Biochemist: The target is an ATP-binding protein from Streptomyces, possibly just one domain of it, and the binder is a 64-residue minibinder.

The target sequence is: MATGTPMNDGADRRDAGDLEARFEGAPQDVTAARLLTDRYLDALERLAAPSEPDRRDDVLLVVTELTGNAVQYAPGPFSLRLRRTFDGVHVVVRDGNPHPPTPRPWSPADNTGSVGWHLVNALATQVSVLTGPEGKDVHVFLPW

The starting binder is: MKKKKNSSAAMTIYPAEGYDDDYFEMEFSSPVSERTARRILAALGGFEVVERSEDGVSYLIKEI

Co-folded model of the target and the binder:
């Protein structure tokens, strides 16, 4: 279990480890998840530079969107996991809502102000939703 | 009453006040580089960046 240790030491090639955190589902948890992700990415960059600086933006946007969706549409606890993969970063958000996101065409003319699922798909190399009776896991794979 | 600086949406797009109907504001929960913003708009299709705010959280965009 990753506890958000304030730093990793050494300039060696050790794993950044996994980030794993559980949240009660309050709106401020979205910011807390982003801050933990920032720290994880600081450690990851020391071990493996991203292919482009924008990769960091991509991860933070996805974490914010997935955790925000959990807060907004799945009342109750959610969890966040990040781990390094061969070619990138794997983000998982688990929440208690068993209903997967419904793909819908997005249109700015609808004046909705949100394009979240389209954003995630635009940034990710793969998105998978695994559902069960107690909730769902949203998996997003991002390049690094 | 809904307003805690709600960062539950990573990005929102809504009509830009004071502009024609084909202008929109793209707003991020935290600063985003112009290159990232342009990559996102290219994936969505049909928009161009008109202006970026100094802090990088807001982009004025125009539907094409």
């Amino acid at each position: 279990m990753a506890t958000g240790t304030p730093m990793n030491d050494g300039a060696d090639r050790r794993d950044a480890g996994d980030l794993e955190a559980r949240f009660e589902g309050a709106p401020q948890d979205v910011t807390a998840a982003r801050l933990l992700t920032d720290r994880y990415l600081d450690a990851l960059e020391r071990l493996a530079a991203p292919s482009e600086p924008d990769r960091r933006d991509d991860v933070l946007l996805v974490v914010t969107e997935l955790t925000g969706n959990a807060v907004q549409y799945a009342p109750g606890p959610f969890s966040l996991r990040l781990r390094r993969t061969f070619d990138g970063v794997h983000v998982v958000v688990r929440d208690g809502n068993p209903h997967p996101p419904t793909p819908r065409p997005w249109s700015p003319a609808d004046n909705t102000g949100s394009v979240g699922w389209h954003l995630v798909n635009a940034l990710a190399t793969q998105v998978s939703v695994l559902t069960g009776p107690e909730g769902k896991d949203v998996h997003v794979f991002l390049p690094w | 009453m809904k307003k805690k600086k709600n960062s539950s949406a990573a990005m929102t797009i809504y009509p830009a006040e004071g502009y024609d109907d084909d202008y929109f504001e793209m707003e991020f929960s935290s600063p985003v580089s112009e290159r990232t913003a342009r990559r996102i708009l290219a994936a969505l299709g049909g928009f161009e960046v008109v202006e970026r705010s100094e802090d990088g959280v807001s982009y004025l965009i125009k539907e094409i």

Where do they meet?

Structural biologist: The target offers a hydrophobic surface around Leu61, Leu119 and Leu123, bordered by acidic Asp54, Asp57, Asp58 and Glu65 and by a loop carrying Trp106 and Val115. The structures are computed, so every effect on binding is a prediction rather than a measurement. Substituted residues are always the binder's, and the partners they touch are the target's. Our baseline is the best design so far, initially the starting one.

Biochemist: What happens with tyrosine in place of Lys4, methionine in place of Ala9 and asparagine in place of Glu63?

Structural biologist: Lys4 has no steady partner, Ala9 grazes Thr64 and Glu65, and Glu63 grazes Pro108. The modelled interaction gets weaker. Tyr4 reaches Asn111 and Met9 meets Val30 and Gly68, but the binder shifts and its Thr36 loses a hydrogen bond to Asp57, perhaps outweighing those gains.

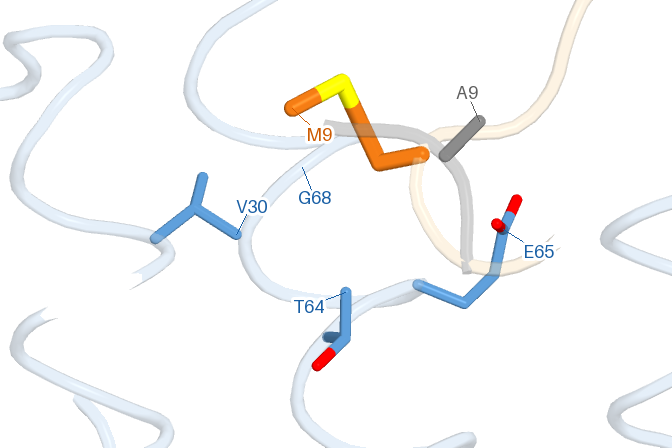
Methionine in place of Ala9, with the old side chain gray, the new one orange, and target Val30, Thr64, Glu65 and Gly68 blue. Only one of the repeated predictions is pictured each time, with dashes for its possible hydrogen bonds; a bond that most other predictions lack is treated as absent in the text.

Biochemist: And tyrosine in place of both Ser7 and Thr36, with histidine in place of Met11?

Structural biologist: Ser7 is free, Met11 rests against Val115 and Leu119, and helical Thr36 hydrogen-bonds to Asp54 and Asp57. The predicted interaction becomes far weaker. The binder sits differently, with His11 against Gln126 and Ser128 and neither tyrosine engaged. Losing hydrophobic and polar anchors together may undo the original fit.

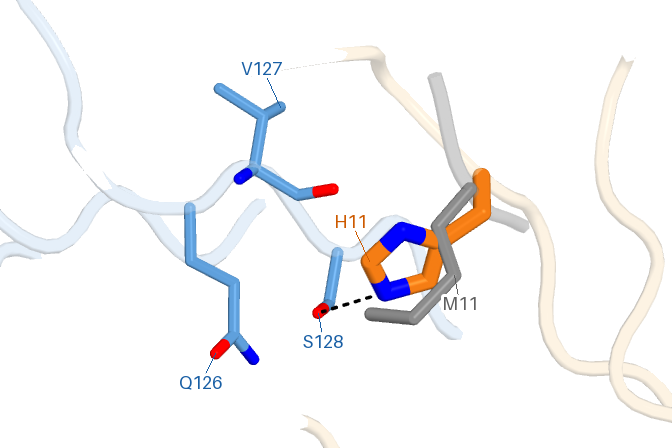
Histidine in place of Met11 near target Gln126, Val127 and Ser128, with the old binder overlaid on the new pose.

Biochemist: What about aspartate in place of Ser7, glycine in place of Met11, tryptophan in place of Phe28 and glutamine in place of Ser29?

Structural biologist: Besides Met11's hydrophobic contacts, this involves Phe28's contact with Leu61 and Ser29's light touch on Arg34 and Thr64. The modelled interaction is much weaker. Asp7 bonds to the target loop's backbone and Trp28 reaches Leu119, but the pose shifts. Glycine supplies no side chain and may loosen the first strand.

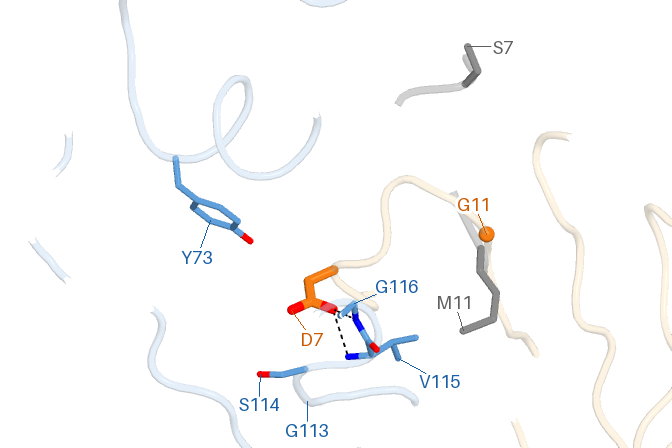
Aspartate in place of Ser7 and glycine in place of Met11 near target Ser114, Val115 and Gly116, with the old binder overlaid on the new pose.

Biochemist: Suppose we have alanine in place of Thr12, lysine in place of Arg39 and isoleucine in place of Leu44?

Structural biologist: Thr12 brushes Gly113; on the helix, Arg39 forms salt bridges with Asp54 and Asp58, and Leu44 touches Trp106. This weakens the modelled interaction. Ile44 meets His118, while Lys39 keeps neither bridge, suggesting that arginine's reach and forked tip matter beyond its charge.

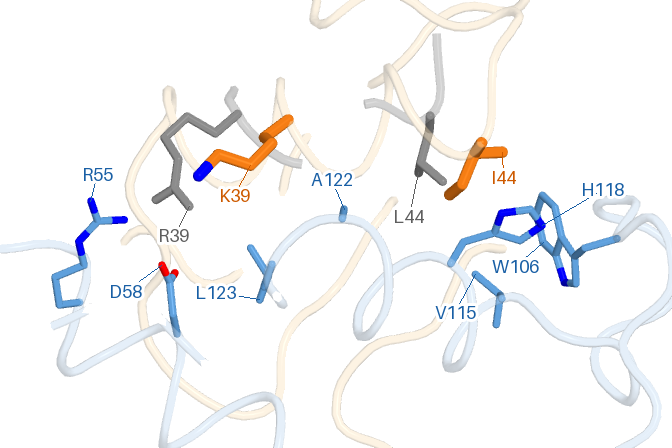
Lysine in place of Arg39 and isoleucine in place of Leu44, with target Arg55, Asp58, Trp106 and His118.

Biochemist: How about phenylalanine in place of both Lys4 and Met11, with aspartate in place of Ala10?

Structural biologist: Lys4 is free and Met11 covers Val115 and Leu119. Ala10, in a loop, nestles against Leu61, Thr64 and Glu65, its backbone bonding to Glu65. The predicted interaction gets far weaker. Phe11 keeps methionine's partners, but the pose shifts and Asp10 only skims Glu65. A carboxylate probably suits this partly greasy, partly acidic spot poorly.

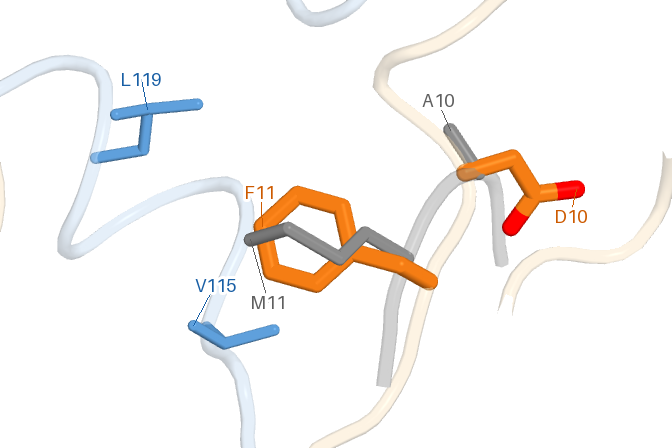
Aspartate in place of Ala10 and phenylalanine in place of Met11 near target Val115 and Leu119, with the old binder overlaid on the new pose.

Biochemist: And proline in place of Ser8, isoleucine in place of Ala9 and aspartate in place of Phe24?

Structural biologist: Ser8 touches Gly68, Ala9 grazes Thr64 and Glu65, and Phe24, on the second strand, leans on Pro108. The modelled interaction comes out weaker. Pro8 adds Val30, but Ile9 gains nothing and Asp24 has no partner. Reduced packing along the target loop may be the cost.

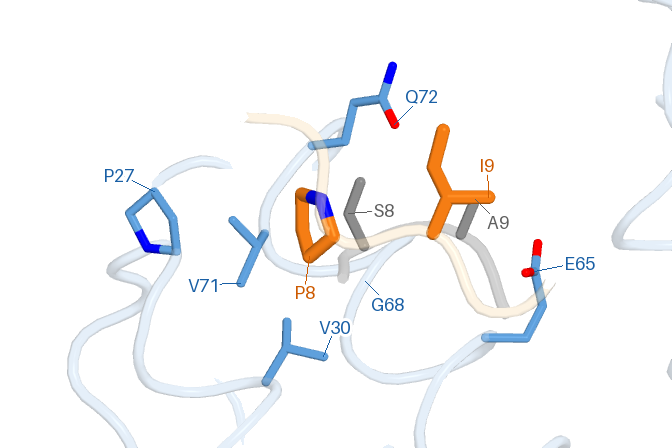
Proline in place of Ser8 and isoleucine in place of Ala9, with target Val30, Glu65 and Gly68.

Biochemist: What of phenylalanine in place of Met11, lysine in place of Tyr14 and alanine in place of Ser29?

Structural biologist: Met11 sits on Val115 and Leu119, Tyr14 skims Asn111, and Ser29 skims Arg34 and Thr64. A much weaker interaction is predicted. Phe11 retains both partners, though binder Ile13 loses target Val115. The ring may crowd that spot, but the contacts hardly explain so large a drop.

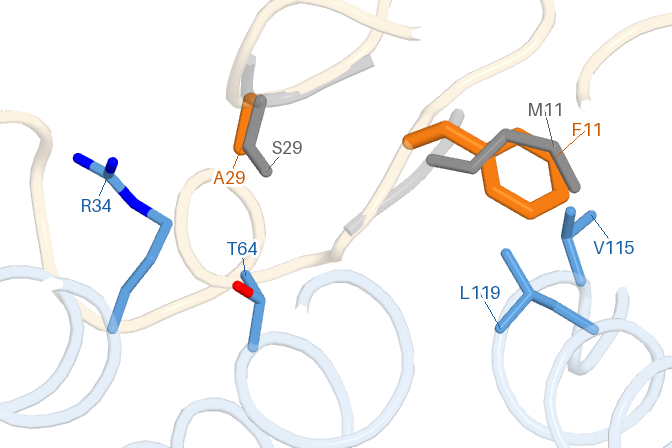
Phenylalanine in place of Met11 and alanine in place of Ser29, with target Arg34, Thr64, Val115 and Leu119.

Biochemist: Take tryptophan in place of Ala10, histidine in place of Tyr14, tyrosine in place of Phe24 and glutamate in place of Phe47.

Structural biologist: Ala10 lies against the Leu61 helix, Tyr14 skims Asn111, and both phenylalanines touch Pro108, with Phe47 also on Trp106. The modelled interaction gets far weaker. The binder cannot be placed reliably, so crowding at position 10 and charge at position 47 are only plausible causes.

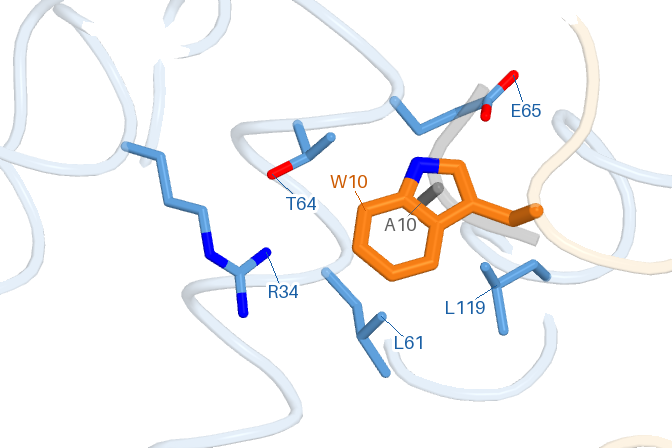
Tryptophan in place of Ala10, with target Leu61, Thr64, Glu65 and Leu119.

Biochemist: What about glutamine in place of Ala10, serine in place of Thr12, valine in place of Phe28 and histidine in place of Arg35?

Structural biologist: Ala10 and Phe28 share Leu61, Thr12 brushes Gly113, and helical Arg35 forms salt bridges with Glu52 and Asp54. This variant's predicted interaction is much weaker. Gln10 loses the backbone bond to Glu65, Val28 falls short of Leu61, and His35 offers only a hydrogen bond to Asp54. The losses probably add up.

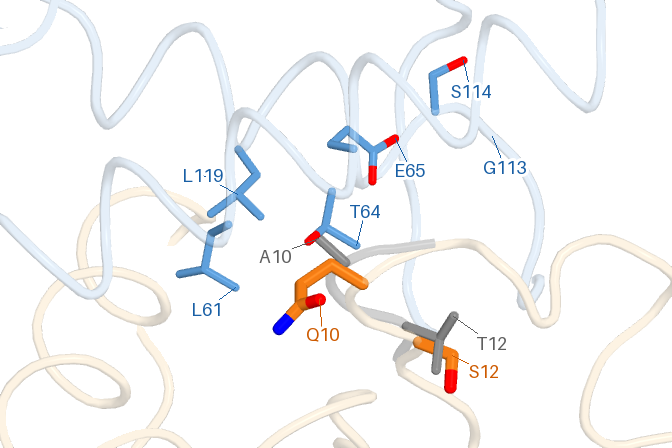
Glutamine in place of Ala10 and serine in place of Thr12, with target Leu61, Thr64, Glu65 and Gly113.

Biochemist: And asparagine in place of Ser8, lysine in place of Ala10 and tyrosine in place of Thr36?

Structural biologist: Ser8 touches Gly68, Ala10 fits beside Thr64, and Thr36 bonds to Asp54 and Asp57. The modelled interaction becomes far weaker, with no dependable arrangement to inspect. Positions 10 and 36 may lack room for large side chains.

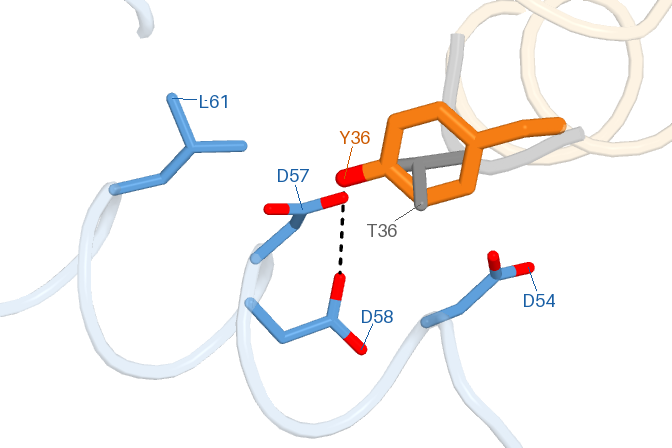
Tyrosine in place of Thr36, with target Asp54, Asp57, Asp58 and Leu61.

Biochemist: How about arginine in place of both Ala9 and Pro15, leucine in place of Ile13 and tryptophan in place of Ala43?

Structural biologist: Ala9 grazes Thr64 and Glu65, Pro15 meets Asn111, Ile13 spans Trp106 and Val115, and Ala43 touches Ala122. The interaction gets weaker in the model. Yet Arg9 gains a salt bridge to Glu65, Arg15 bonds to Pro108's backbone, and Trp43 adds His118 and Asn121. Leu13 misses Val115 and binder Phe47 leaves Pro108, so lost hydrophobic fit may outweigh the additions.

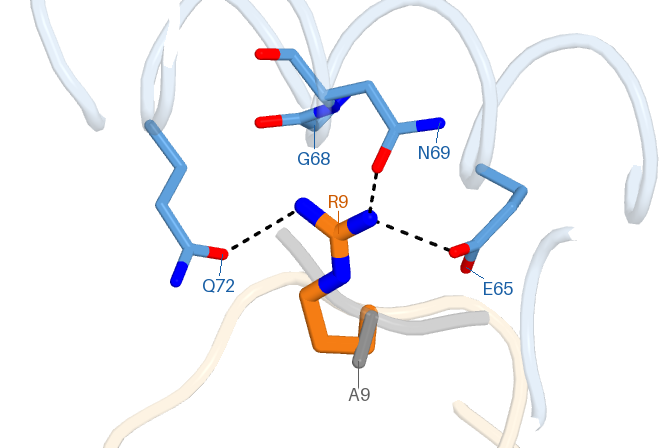
Arginine in place of Ala9, with target Glu65, Gly68, Asn69 and Gln72.

Biochemist: Consider leucine in place of both Lys4 and Phe28, tyrosine in place of Ser7 and glutamate in place of Arg39.

Structural biologist: Lys4 and Ser7 are unengaged, Phe28 touches Leu61, and Arg39 pairs with Asp54 and Asp58. The predicted interaction is far weaker. In a shifted pose, Leu4 finds Thr112, Tyr7 finds Gln72 and Leu28 keeps Leu61. Glu39, however, sits near Asp58, probably turning attraction into repulsion.

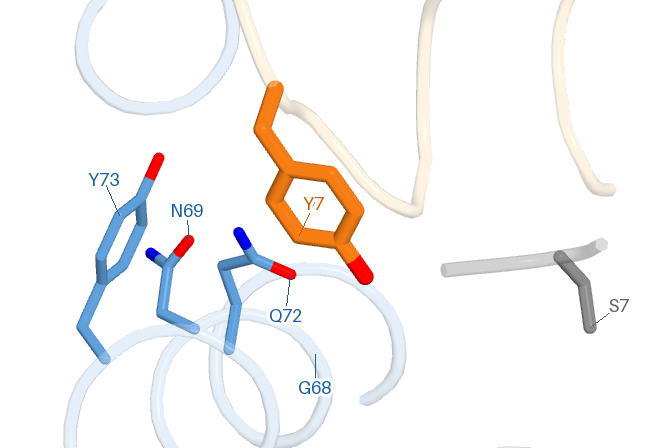
Tyrosine in place of Ser7 near target Gly68, Asn69, Gln72 and Tyr73, with the old binder overlaid on the new pose.

Biochemist: What about asparagine in place of Ser8, alanine in place of Met11 and isoleucine in place of Ser30?

Structural biologist: Ser8 touches Gly68, Met11 covers Val115 and Leu119, and Ser30, in a loop, just reaches Arg34. The modelled interaction gets stronger, and all three substitutions enter the baseline. Asn8 meets Val30, Ala11 forms a backbone-to-backbone hydrogen bond with Val115, and Ile30 lies against Arg34, Leu60 and Leu61. Alanine may let the strand approach the target loop while isoleucine buries hydrophobic surface, though their effects cannot be separated.

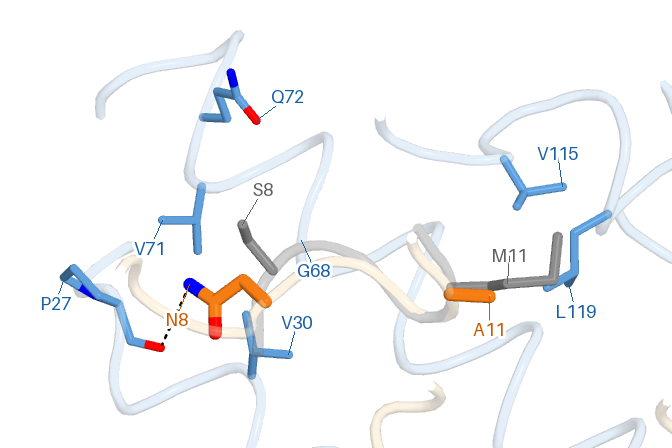
Asparagine in place of Ser8 and alanine in place of Met11, with target Val30, Gly68, Val115 and Leu119.

Biochemist: From there, what of asparagine in place of Ala10, lysine in place of both Tyr14 and Arg35, and leucine in place of Met26?

Structural biologist: Ala10 now touches Leu119 as well as Leu61, Thr64 and Glu65. Tyr14 skims Asn111, Met26 has no partner, and Arg35 pairs with Glu52 and Asp54. A far weaker interaction is predicted. Lys35 preserves both bridges, but Asn10 trades its packing for hydrogen bonds to Glu65, probably a poor exchange.

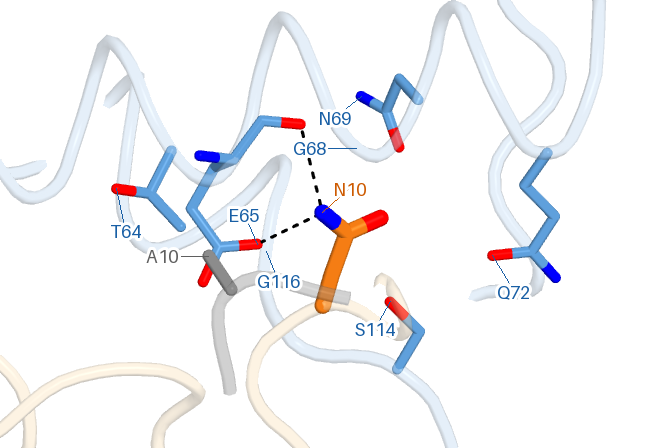
Asparagine in place of Ala10 near target Thr64, Glu65 and Gly68, with the old binder overlaid on the new pose.

Biochemist: And asparagine in place of Ala11, tyrosine in place of both Ile13 and Leu44, and leucine in place of Glu63?

Structural biologist: Ala11 bonds to Val115, Ile13 and Leu44 both contact Trp106 and Val115, and Glu63 is free. The modelled interaction gets much weaker. Those contacts survive and Leu63 reaches Trp106 and Pro108, but binder Ala10 loses Leu61, Thr64 and its bond to Glu65. Added bulk may lever it away.

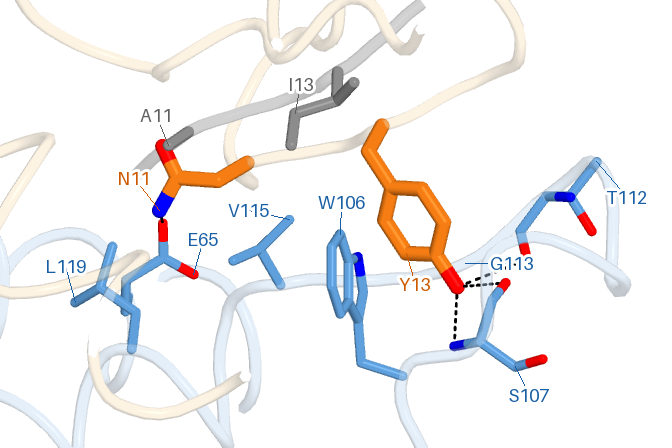
Tyrosine in place of Ile13 and asparagine in place of Ala11, with target Glu65, Trp106, Gly113 and Val115.

Biochemist: Suppose it is serine in place of Asn8, proline in place of Val32 and asparagine in place of Arg35?

Structural biologist: Asn8 touches Val30, Val32 rests on Asp57 and Leu61, and Arg35 bridges Glu52 and Asp54. These leave the predicted interaction far weaker. Ser8 bonds to Gln72, but Pro32 makes only glancing contact and Asn35 holds Asp54 without a charge. Lost salt bridges and a constrained loop could both contribute.

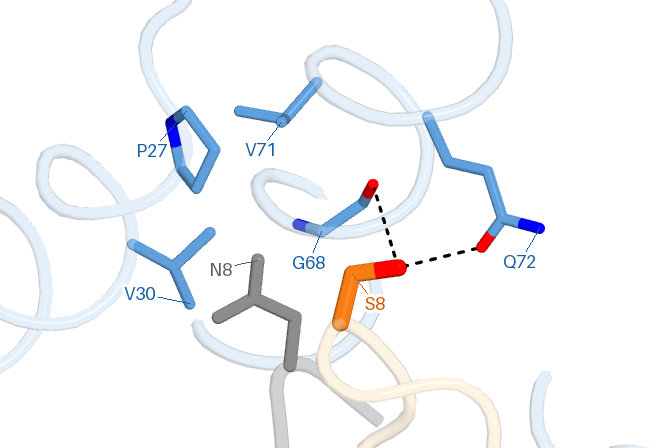
Serine in place of Asn8, with target Val30, Gly68 and Gln72.

Biochemist: What about serine in place of Asn8, methionine in place of Ala11, leucine in place of Phe28 and proline in place of Ser29?

Structural biologist: Asn8 meets Val30, Ala11 meets Val115, and Phe28 touches Leu61, which Ser29 grazes. The modelled interaction weakens. Pro29 settles against Leu61 and Thr64 while binder Ala10 loses both, and Met11 regains Leu119 but lacks the backbone bond to Val115. That is consistent with alanine allowing a closer fit at position 11.

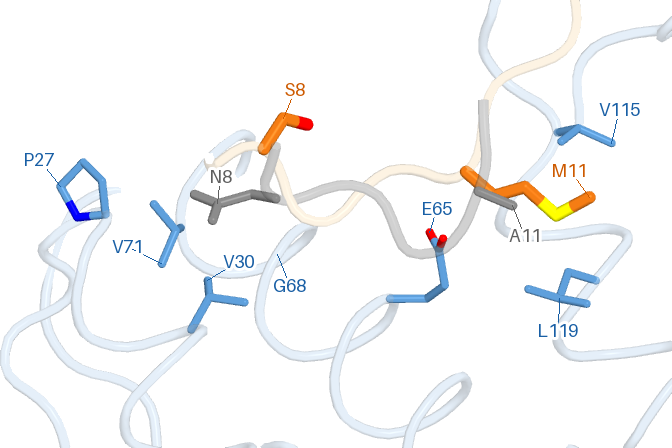
Methionine in place of Ala11 and serine in place of Asn8, with target Val30, Glu65, Val115 and Leu119.

Biochemist: And histidine in place of Lys3, arginine in place of Ala9 and proline in place of Ala10?

Structural biologist: Lys3 is free, Ala9 brushes Thr64, Glu65 and Ser114, and Ala10 sits among Leu61, Thr64, Glu65 and Leu119. The predicted interaction grows stronger, making this variant the baseline. His3 stays free and Arg9 bonds to Gln72. Pro10 keeps alanine's packing without the backbone bond to Glu65; its compact, nonpolar ring may steady the loop.

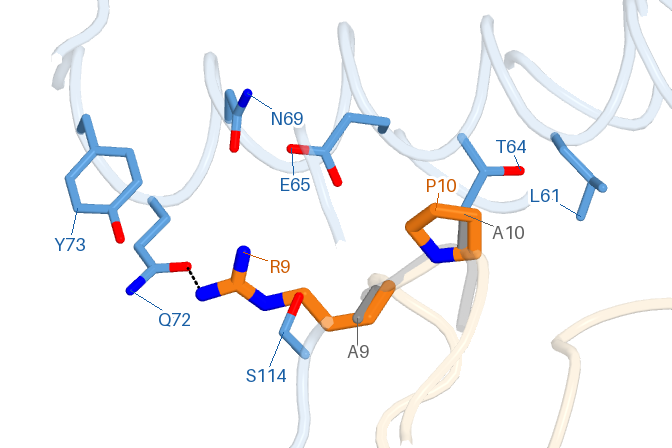
Proline in place of Ala10 and arginine in place of Ala9, with target Leu61, Thr64, Glu65 and Gln72.

Biochemist: How about phenylalanine in place of Tyr14, alanine in place of Ser29, threonine in place of Val32 and isoleucine in place of Leu44?

Structural biologist: Tyr14 is now unengaged, Ser29 skims Arg34, Leu61 and Thr64, Val32 touches Leu61, and Leu44 contacts Trp106 and His118. The modelled interaction gets stronger, and all four are kept. Ile44 adds Val115 and binder Thr36 reaches Leu123, while the other new residues touch little or nothing. Better helix packing may help, but Ile44 and Ala29 also appear in variants predicted to be weaker, so neither earns the credit alone.

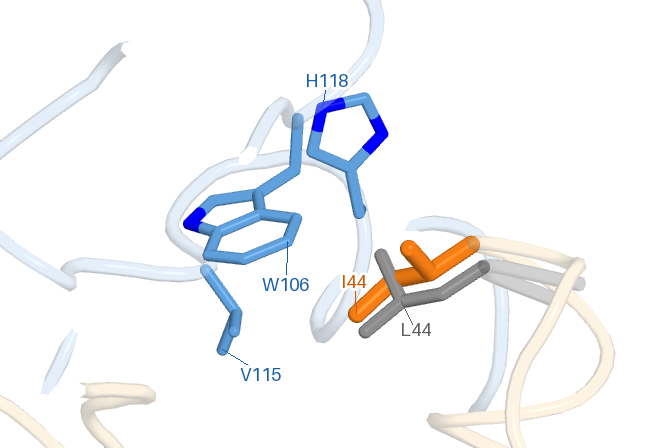
Isoleucine in place of Leu44, with target Trp106, Val115 and His118.

Biochemist: Which design is best overall?

Structural biologist: That baseline, with a confidently modelled interface and a predicted interaction far stronger than at the start: MKHKKNSNRPATIFPAEGYDDDYFEMEFAIPTSERTARRILAAIGGFEVVERSEDGVSYLIKEI

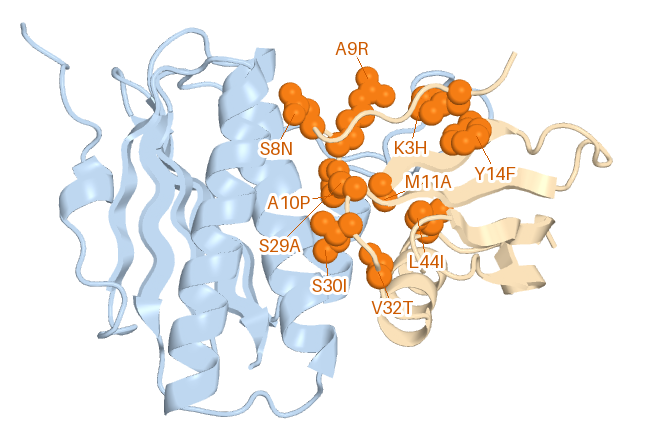
The final complex, with the target pale blue, the binder pale orange and side chains that differ from the start as orange spheres.

Biochemist: So what does this target want from a binder?

Structural biologist: The predictions favor compact, nonpolar residues at binder positions 10 and 11: proline against target Leu61 and Leu119, and alanine where the backbone pairs with target Val115. They favor hydrophobic cover, with binder Phe28 and Ile30 over Leu61, Ile40 over Leu119 and Leu123, Phe24 on Pro108, and Ile13, Ile44 and Phe47 around Trp106. Facing target Asp54 and Asp58, they favor arginines at binder positions 35 and 39, with small hydrogen-bonding residues at 33 and 36.

They disfavor bulky or polar side chains at position 10, glycine or large residues at 11, tyrosine at 36, and loss of positive charge at 35 or 39. Because the substitutions come in groups, each preference is an inference, but extra contacts repeatedly fail to help in the models when the central fit is disturbed.